The target is a type II toxin-antitoxin system HicA family toxin from Methanomicrobia.

Target sequence: MTKFPLLPARKVINALVRLGYSIDHQKGSHIVLKSHDNQRTIVVPDHHELDRGTLKAIIKQAGIDIEDLLSVLLLF

Starting minibinder: SEIKRLMEETRELQEKLSPSERERVRQFADEEMKRMIASGMLRAKNRRAAIRELLKLVIPFQKPILAEKNQ

The predicted pose of the binder on its target:
Amino acid sequence: MTKFPLLPARKVINALVRLGYSIDHQKGSHIVLKSHDNQRTIVVPDHHELDRGTLKAIIKQAGIDIEDLLSVLLLF
Amino acid sequence: SEIKRLMEETRELQEKLSPSERERVRQFADEEMKRMIASGMLRAKNRRAAIRELLKLVIPFQKPILAEKNQ
């Protein structure tokens, strides 16, 4: 069973960009990313450390799981 | 899972590489991911399979680098 790690928002955003998202804009303390086809929107709180529940929601919105994210972080 | 196994094998090989060799691997992975994006493989419904395929390409890319070091 894979644990959800504590990750900074910047690492998660960079991984999402690698997975085909683009930073669309910032709304206050939140970074809004959109998929290439604009069909998916992901909102990431720009925090030094994302809590596990927030990370889980982001991963679900991106249509991946924790292993997918960790694989991208490993490679990049 | 298969992704977890591929990830662990990738990590084990990566740990044996120098920083410059790791950068070569990163560049290879980046180029392969760009090809996947251009071909439409990183759509939401296919993203998981694309990540799995990327790891399957990276592993055999790392092995020749390590073989050169063991000579």
């Amino acid at each position: 069973m894979t644990k959800f790690p504590l990750l900074p928002a910047r690492k998660v955003i960079n991984a999402l960009v690698r997975l085909g998202y683009s930073i669309d804009h910032q709304k206050g303390s939140h970074i809004v990313l959109k998929s290439h086809d604009n069909q998916r929107t992901i909102v990431v709180p720009d925090h030094h450390e994302l809590d596990r529940g927030t990370l889980k929601a982001i991963i679900k919105q991106a249509g991946i799981d924790i292993e997918d994210l960790l694989s991208v972080l490993l490679l990049f | 899972s298969e992704i977890k196994r591929l990830m662990e094998e990738t990590r084990e090989l990566q740990e044996k590489l120098s920083p410059s060799e790791r950068e070569r691997v990163r560049q290879f992975a980046d180029e392969e991911m760009k090809r996947m994006i251009a071909s439409g493989m990183l759509r939401a419904k296919n993203r998981r399979a694309a990540i799995r395929e990327l790891l399957k390409l990276v592993i055999p890319f790392q092995k020749p680098i390590l073989a050169e070091k063991n000579q």

Every structure and binding effect here is computed, and none is measured.

We begin with Met33Asp/Val58Leu in the binder. Met33, in helix 2, rests against the target's Arg18 and Phe76, and Val58, in helix 3, against its Leu75. Relative to the starting design, our reference, this variant is predicted to bind far worse. No reliable complex emerges. A charge beside a phenyl ring may be costly, though the larger leucine could also contribute.

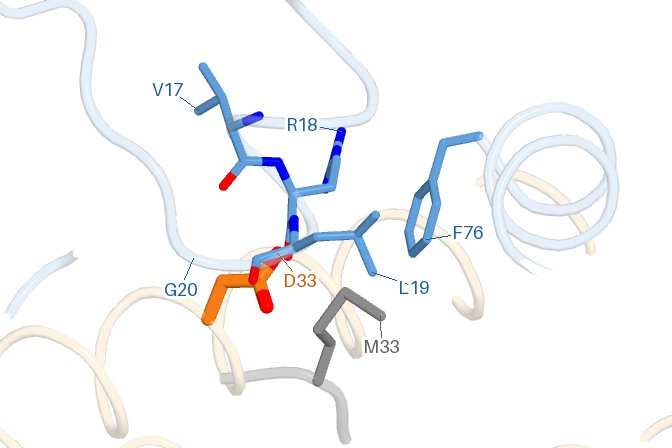
Met33Asp laid onto the reference pose near target Arg18 and Phe76, with the old side chain gray, the new one orange and target residues blue. Only one of the repeated predictions is pictured each time, with dashes for its possible hydrogen bonds; some don't hold up in repeat predictions, and the text doesn't count them.

Arg26Ile/Ile37Arg changes helix 2, where Arg26 lies against target Phe76 and Ile37 grazes target Arg18. The variant is the stronger binder in the prediction and becomes the reference. Ile26 keeps the Phe76 contact, Arg37 hydrogen-bonds to the Arg18 backbone, and the binder's Arg22 now bonds to the backbone of target Leu74 and Leu75. A nonpolar neighbor for the ring and the added hydrogen bonds may both help.

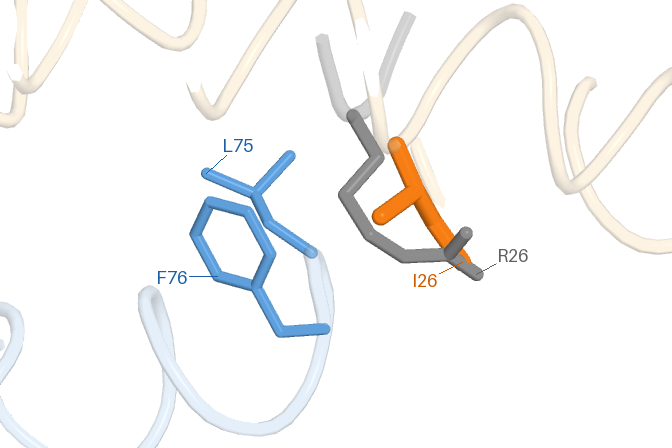
Arg26Ile beside target Leu75 and Phe76.

Gln14Met replaces a helix 1 side chain that hydrogen-bonds to the backbone of target Leu74. For predicted binding it is about neutral, and we keep glutamine. Methionine only brushes Leu74 and Leu75, and the binder's Arg22 loses its backbone bonds, while its Arg47 gains one to target Gly63. These shifts may offset each other.

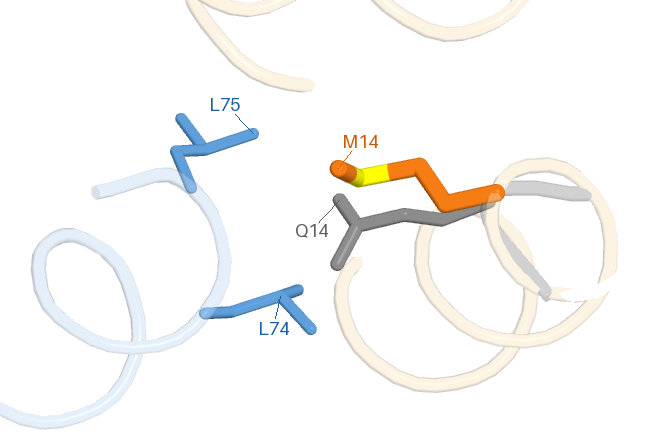
Gln14Met beside target Leu74 and Leu75.

In Met7His/Met33Asp, Met7 of helix 1 covers target Leu70, Ser71 and Leu74, while Met33 meets target Arg18 and Phe76. This variant is computed to be a far worse binder than the reference, with no dependable placement. Both mutations put polar groups against greasy surface, and the recurrence of Asp33 casts suspicion on it.

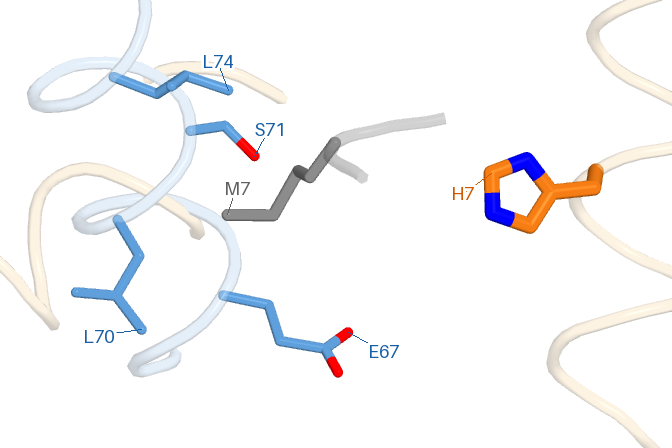
Met7His laid onto the reference pose near target Leu70, Ser71 and Leu74.

Leu42Gly/Val58Ile alters a loop leucine that skims target Arg18 and Leu19, and the valine on target Leu75. The binder bearing it is expected to engage the target far less tightly. Its position becomes uncertain. Glycine may loosen the loop, or isoleucine may crowd Leu75.

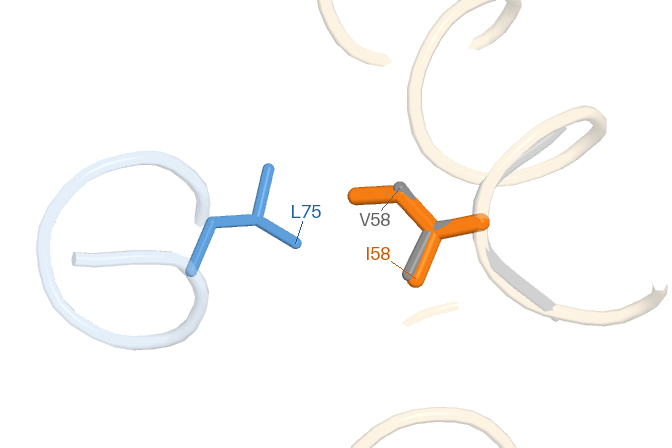
Val58Ile laid onto the reference pose near target Leu75.

Ser1Asn/Met33Phe changes the first residue, just within reach of target Glu67, and the methionine on target Arg18 and Phe76. Relative to the reference, it is predicted to bind worse. Asn1 stays marginal, while Phe33 keeps both partners and adds target Val72. The contacts don't explain the loss, though a rigid ring may fit less comfortably than flexible methionine.

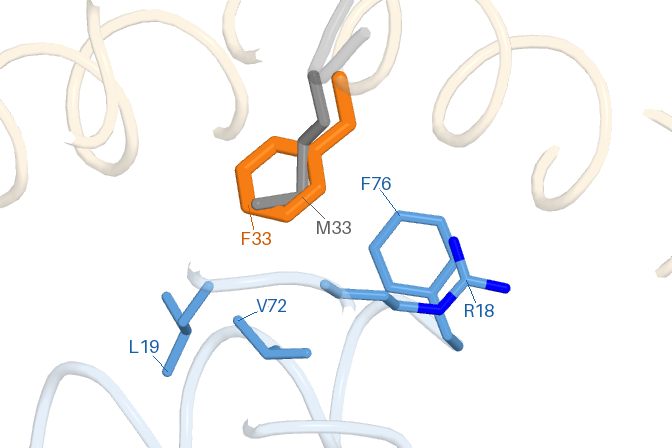
Met33Phe among target Arg18, Leu19, Val72 and Phe76.

Gln14Met/Met33Tyr again replaces the glutamine bonded to target Leu74 and the methionine on target Arg18 and Phe76. This is by far the weaker binder in the model, without a trustworthy complex. Since Gln14Met alone is neutral, tyrosine is the likelier cause, perhaps through its bulk and hydroxyl.

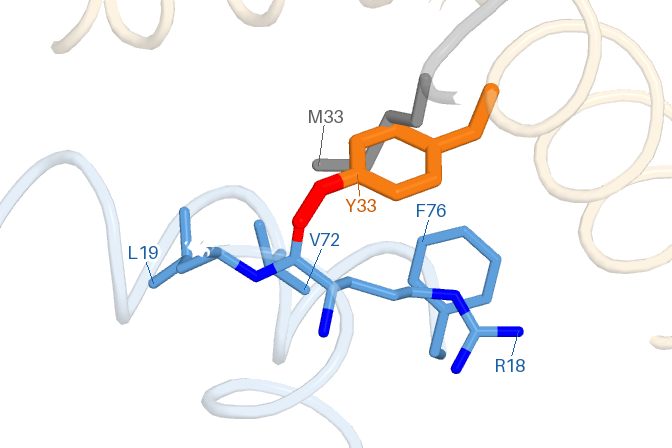
Met33Tyr among target Arg18, Leu19, Val72 and Phe76.

Next is Asp30Glu/Arg47Leu. Asp30, in helix 2, forms a salt bridge with target Arg18, and Arg47, in helix 3, lies along target Leu19 and Ile64. For computed binding, the pair is strongly detrimental. The binder finds no clear placement. Glutamate keeps the charge but may misplace it, while leucine lacks arginine's reach and polar tip.

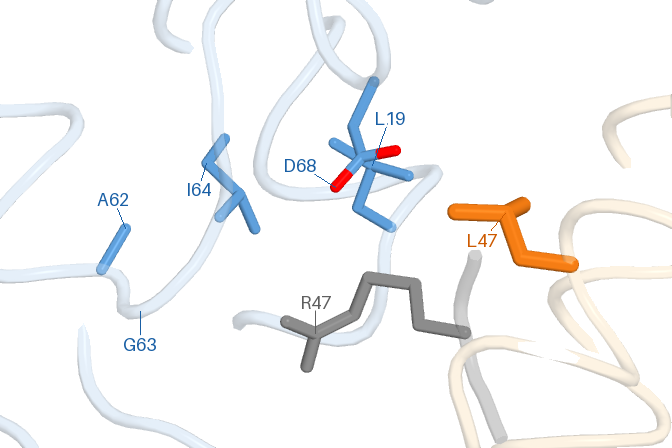
Arg47Leu laid onto the reference pose near target Leu19, Ile64 and Asp68.

Arg11His/Gln14Leu changes helix 1 residues that meet target Leu74, Arg11 by packing and Gln14 through a backbone hydrogen bond. The variant is predicted to be a worse binder than the reference. His11 still touches Leu74, but Leu14 only grazes Leu75, and the binder's Met7 and Arg22 let go of Leu74. Neutral Gln14Met also loses hydrogen bonds here, so thinner packing may be the difference.

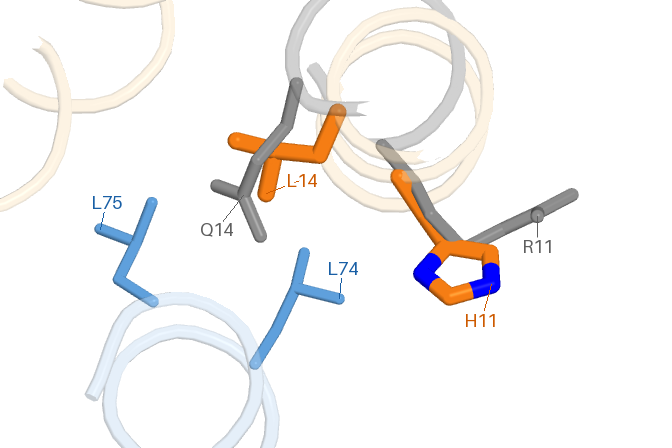
Arg11His/Gln14Leu beside target Leu74 and Leu75.

In Arg37Leu/Arg48Gln, Arg37 bonds to the backbone of target Arg18, and Arg48, in helix 3, pairs with target Asp65. This binder is expected to engage about as tightly as the reference, which stays. Leu37 settles against target Gly20, and Gln48 hydrogen-bonds to Asp65. Neither charge appears essential when substitute contacts form.

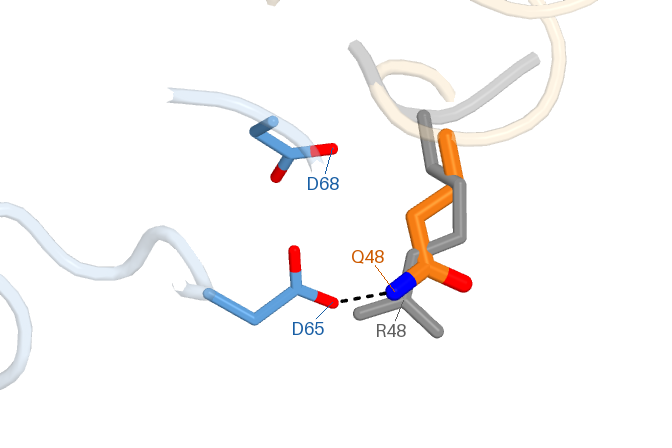
Arg48Gln beside target Asp65 and Asp68.

Ser20Ala/Ile51Met changes a helix 2 serine with no lasting target contact and a helix 3 isoleucine on target Leu19. It is predicted to bind better and becomes the reference. Met51 spans target Leu19 and Asp68, and the binder's Arg47 gains contacts with target Gly63 and Asp68. Methionine's length may fill this space better, though Ala20, still away from the target, could steady its helix.

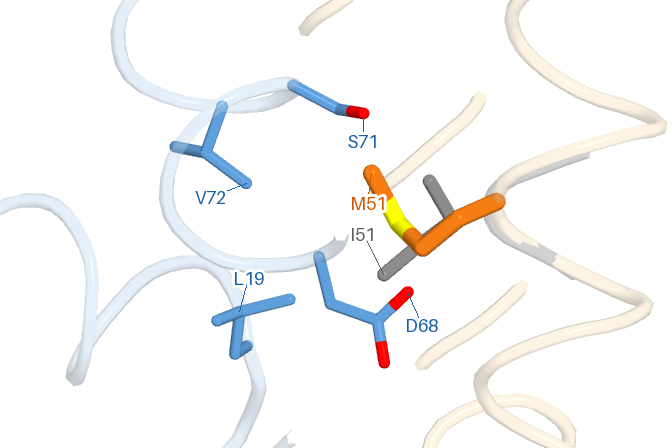
Ile51Met among target Leu19, Asp68, Ser71 and Val72.

Arg22Lys/Asp30Met replaces the helix 2 arginine bonded to the target's Leu74 and Leu75 backbone, and the aspartate that pairs with its Arg18 and now touches Phe76. The variant is computed to be much the weaker binder, with no convincing complex. Methionine cannot form the salt bridge, and lysine may not reproduce arginine's hydrogen bonds.

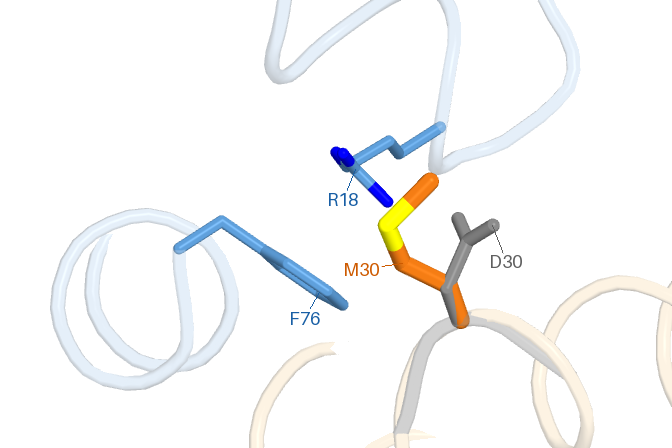
Asp30Met laid onto the reference pose near target Arg18 and Phe76.

Asp30Val changes that partner of target Arg18 and Phe76 alone. For predicted binding, it is severely detrimental. No reliable pose remains, so position 30 matters in itself. The lost salt bridge is a likely reason, and valine is also a poor helix former.

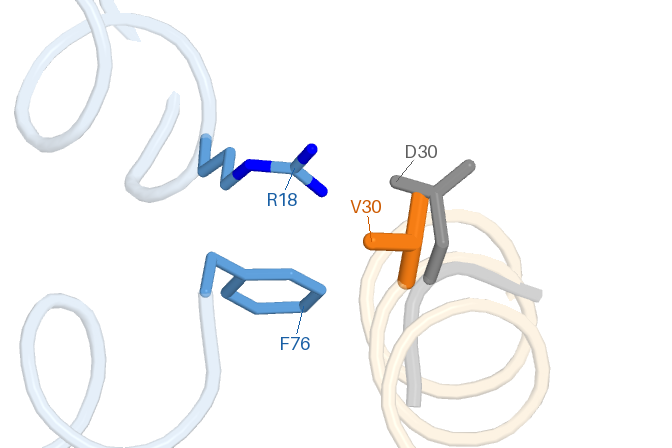
Asp30Val laid onto the reference pose near target Arg18 and Phe76.

Ala29Trp replaces a helix 2 methyl group tucked against target Phe76. This variant is modelled as a far worse binder than the reference. It has no settled placement, probably because the indole ring needs more room than this close approach allows.

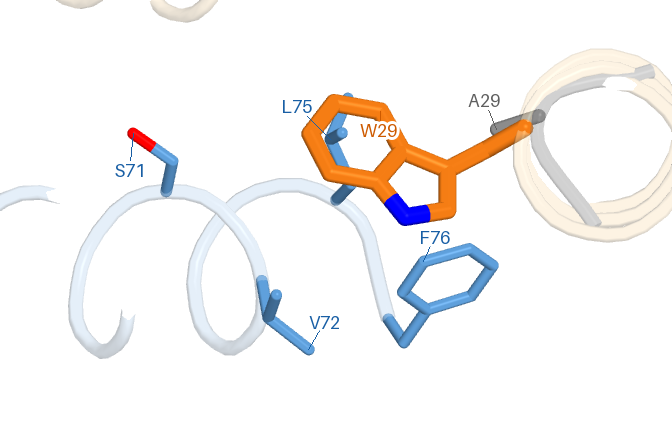
Ala29Trp laid onto the reference pose near target Ser71, Val72, Leu75 and Phe76.

Ile3Val/Gln14Arg changes helix 1, where Ile3 leans on target Glu67 and Gln14 bonds to the target's Leu74 backbone. The resulting binder is expected to engage less tightly. Val3 keeps its contact, and Arg14 bonds to the backbone of Leu74 and Leu75. However, the binder's Arg22 loses those same partners, and its Lys4 loses a salt bridge to Glu67. The arginines may be competing for one site.

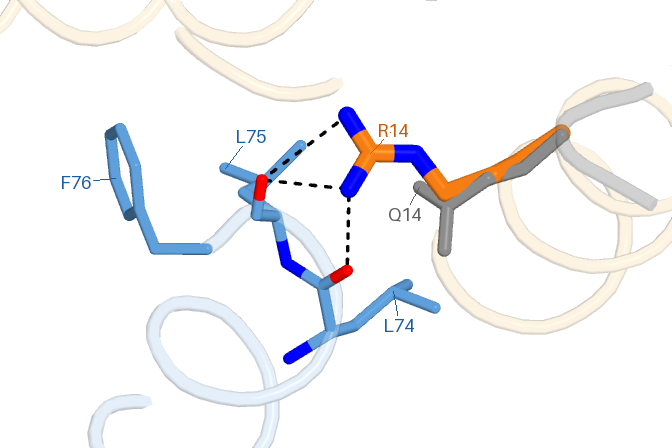
Gln14Arg beside target Leu74, Leu75 and Phe76.

In Arg22Leu/Arg47Lys, Arg22 holds the target's Leu74 and Leu75 backbone, while Arg47 bonds to its Gly63 backbone and lies against Ile64 and Asp68. Relative to the reference, predicted binding is far worse, with no credible complex. Leucine's side chain cannot donate hydrogen bonds and lysine is shorter than arginine, so both anchors may weaken together.

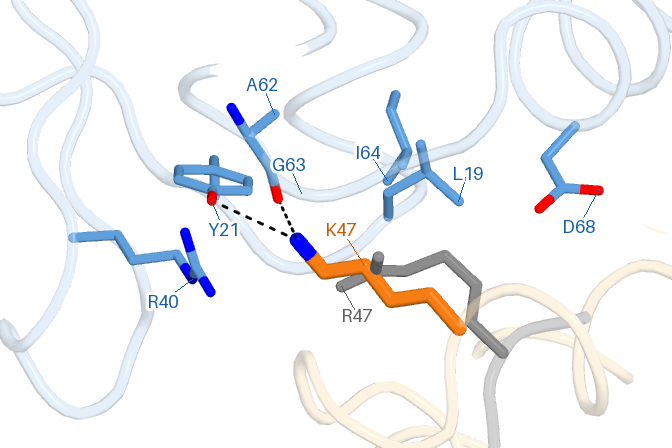
Arg47Lys near target Leu19, Gly63, Ile64 and Asp68.

Ile3Gly removes the side chain resting on target Glu67. The variant is computed to be neither clearly stronger nor weaker, and the reference stays. Gly3 hardly reaches Glu67, whose salt bridge passes from the binder's Lys4 to its Arg52. This edge of the interface seems adaptable.

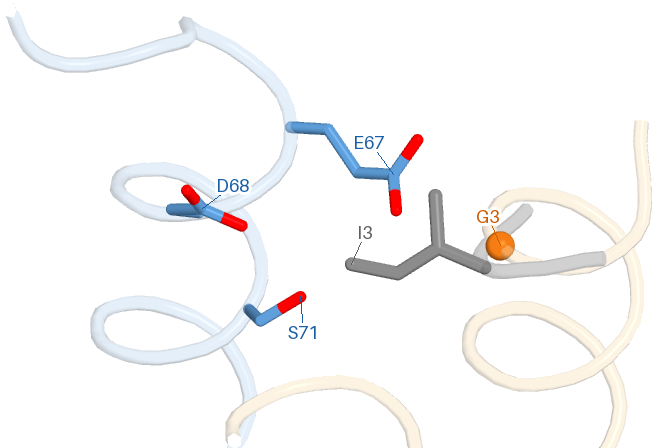
Ile3Gly near target Glu67, Asp68 and Ser71.

Ile26Leu/Arg43Ala changes the isoleucine on target Phe76 and a loop arginine that lies against target His36 and hydrogen-bonds to it. For predicted binding, the pair is detrimental. Leu26 still meets Phe76, but Ala43 has no persistent contact. Losing His36 is a plausible cause, though leucine's different shape may count too.

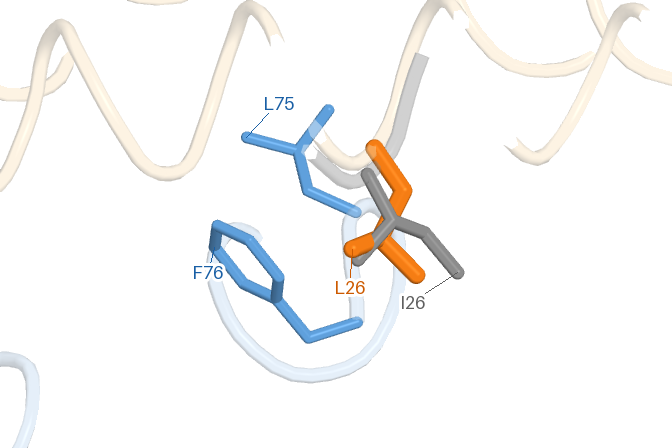
Ile26Leu beside target Leu75 and Phe76.

Pro60Gly replaces a helix 3 proline that has no regular contact with the target. The variant is predicted to be a better binder and becomes the reference. Gly60 stays clear of the target too, so contacts offer no explanation. Removing proline may relieve strain in the helix.

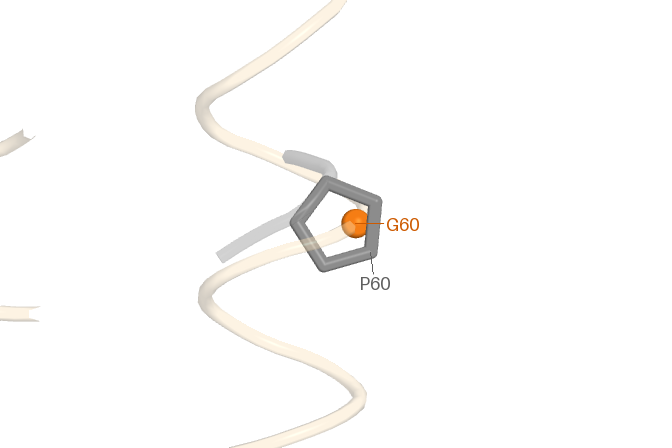
Pro60Gly, with no target residue close enough to be drawn.

That gives the best design, Ser20Ala/Arg26Ile/Ile37Arg/Ile51Met/Pro60Gly, which has a confidently modelled interface and is predicted to bind far better than the start.

Final sequence: SEIKRLMEETRELQEKLSPAERERVIQFADEEMKRMRASGMLRAKNRRAAMRELLKLVIGFQKPILAEKNQ

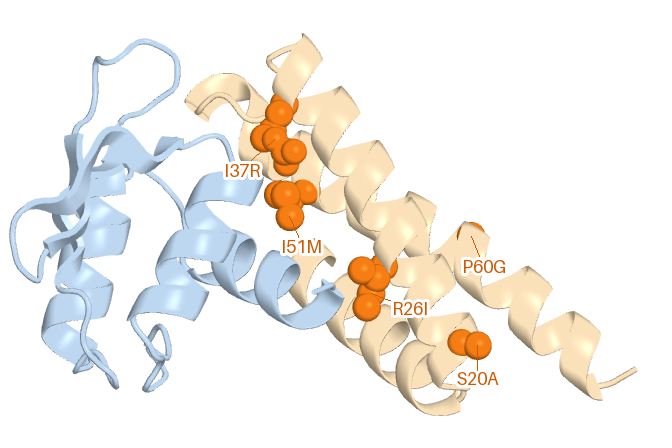
The final complex, with the target pale blue, the binder pale orange and side chains that differ from the start as orange spheres.

So what does this target want? The predictions favor well-fitted nonpolar cover for its Leu74, Leu75 and Phe76. On the binder, Met7, Thr10 and Arg11 cover Leu74, while Leu54, Leu55 and Val58 meet Leu75. Phe76 is best served by Ile26, a small Ala29 and a flexible Met33. Nearby, the binder's Met51 reaches target Leu19 and Asp68.

Around this core, they favor Asp30 paired with target Arg18, arginines at 22 and 47 bonded to the target's backbone, and Arg43 at its His36, although those arginines are only ever changed alongside other residues. Positions 3, 37 and 48 look more forgiving, position 14 accepts glutamine or methionine, and glycine is preferred to proline at 60. The predictions argue against bulk at 29, against giving up Asp30 and, less directly, against aspartate or an aromatic ring at 33.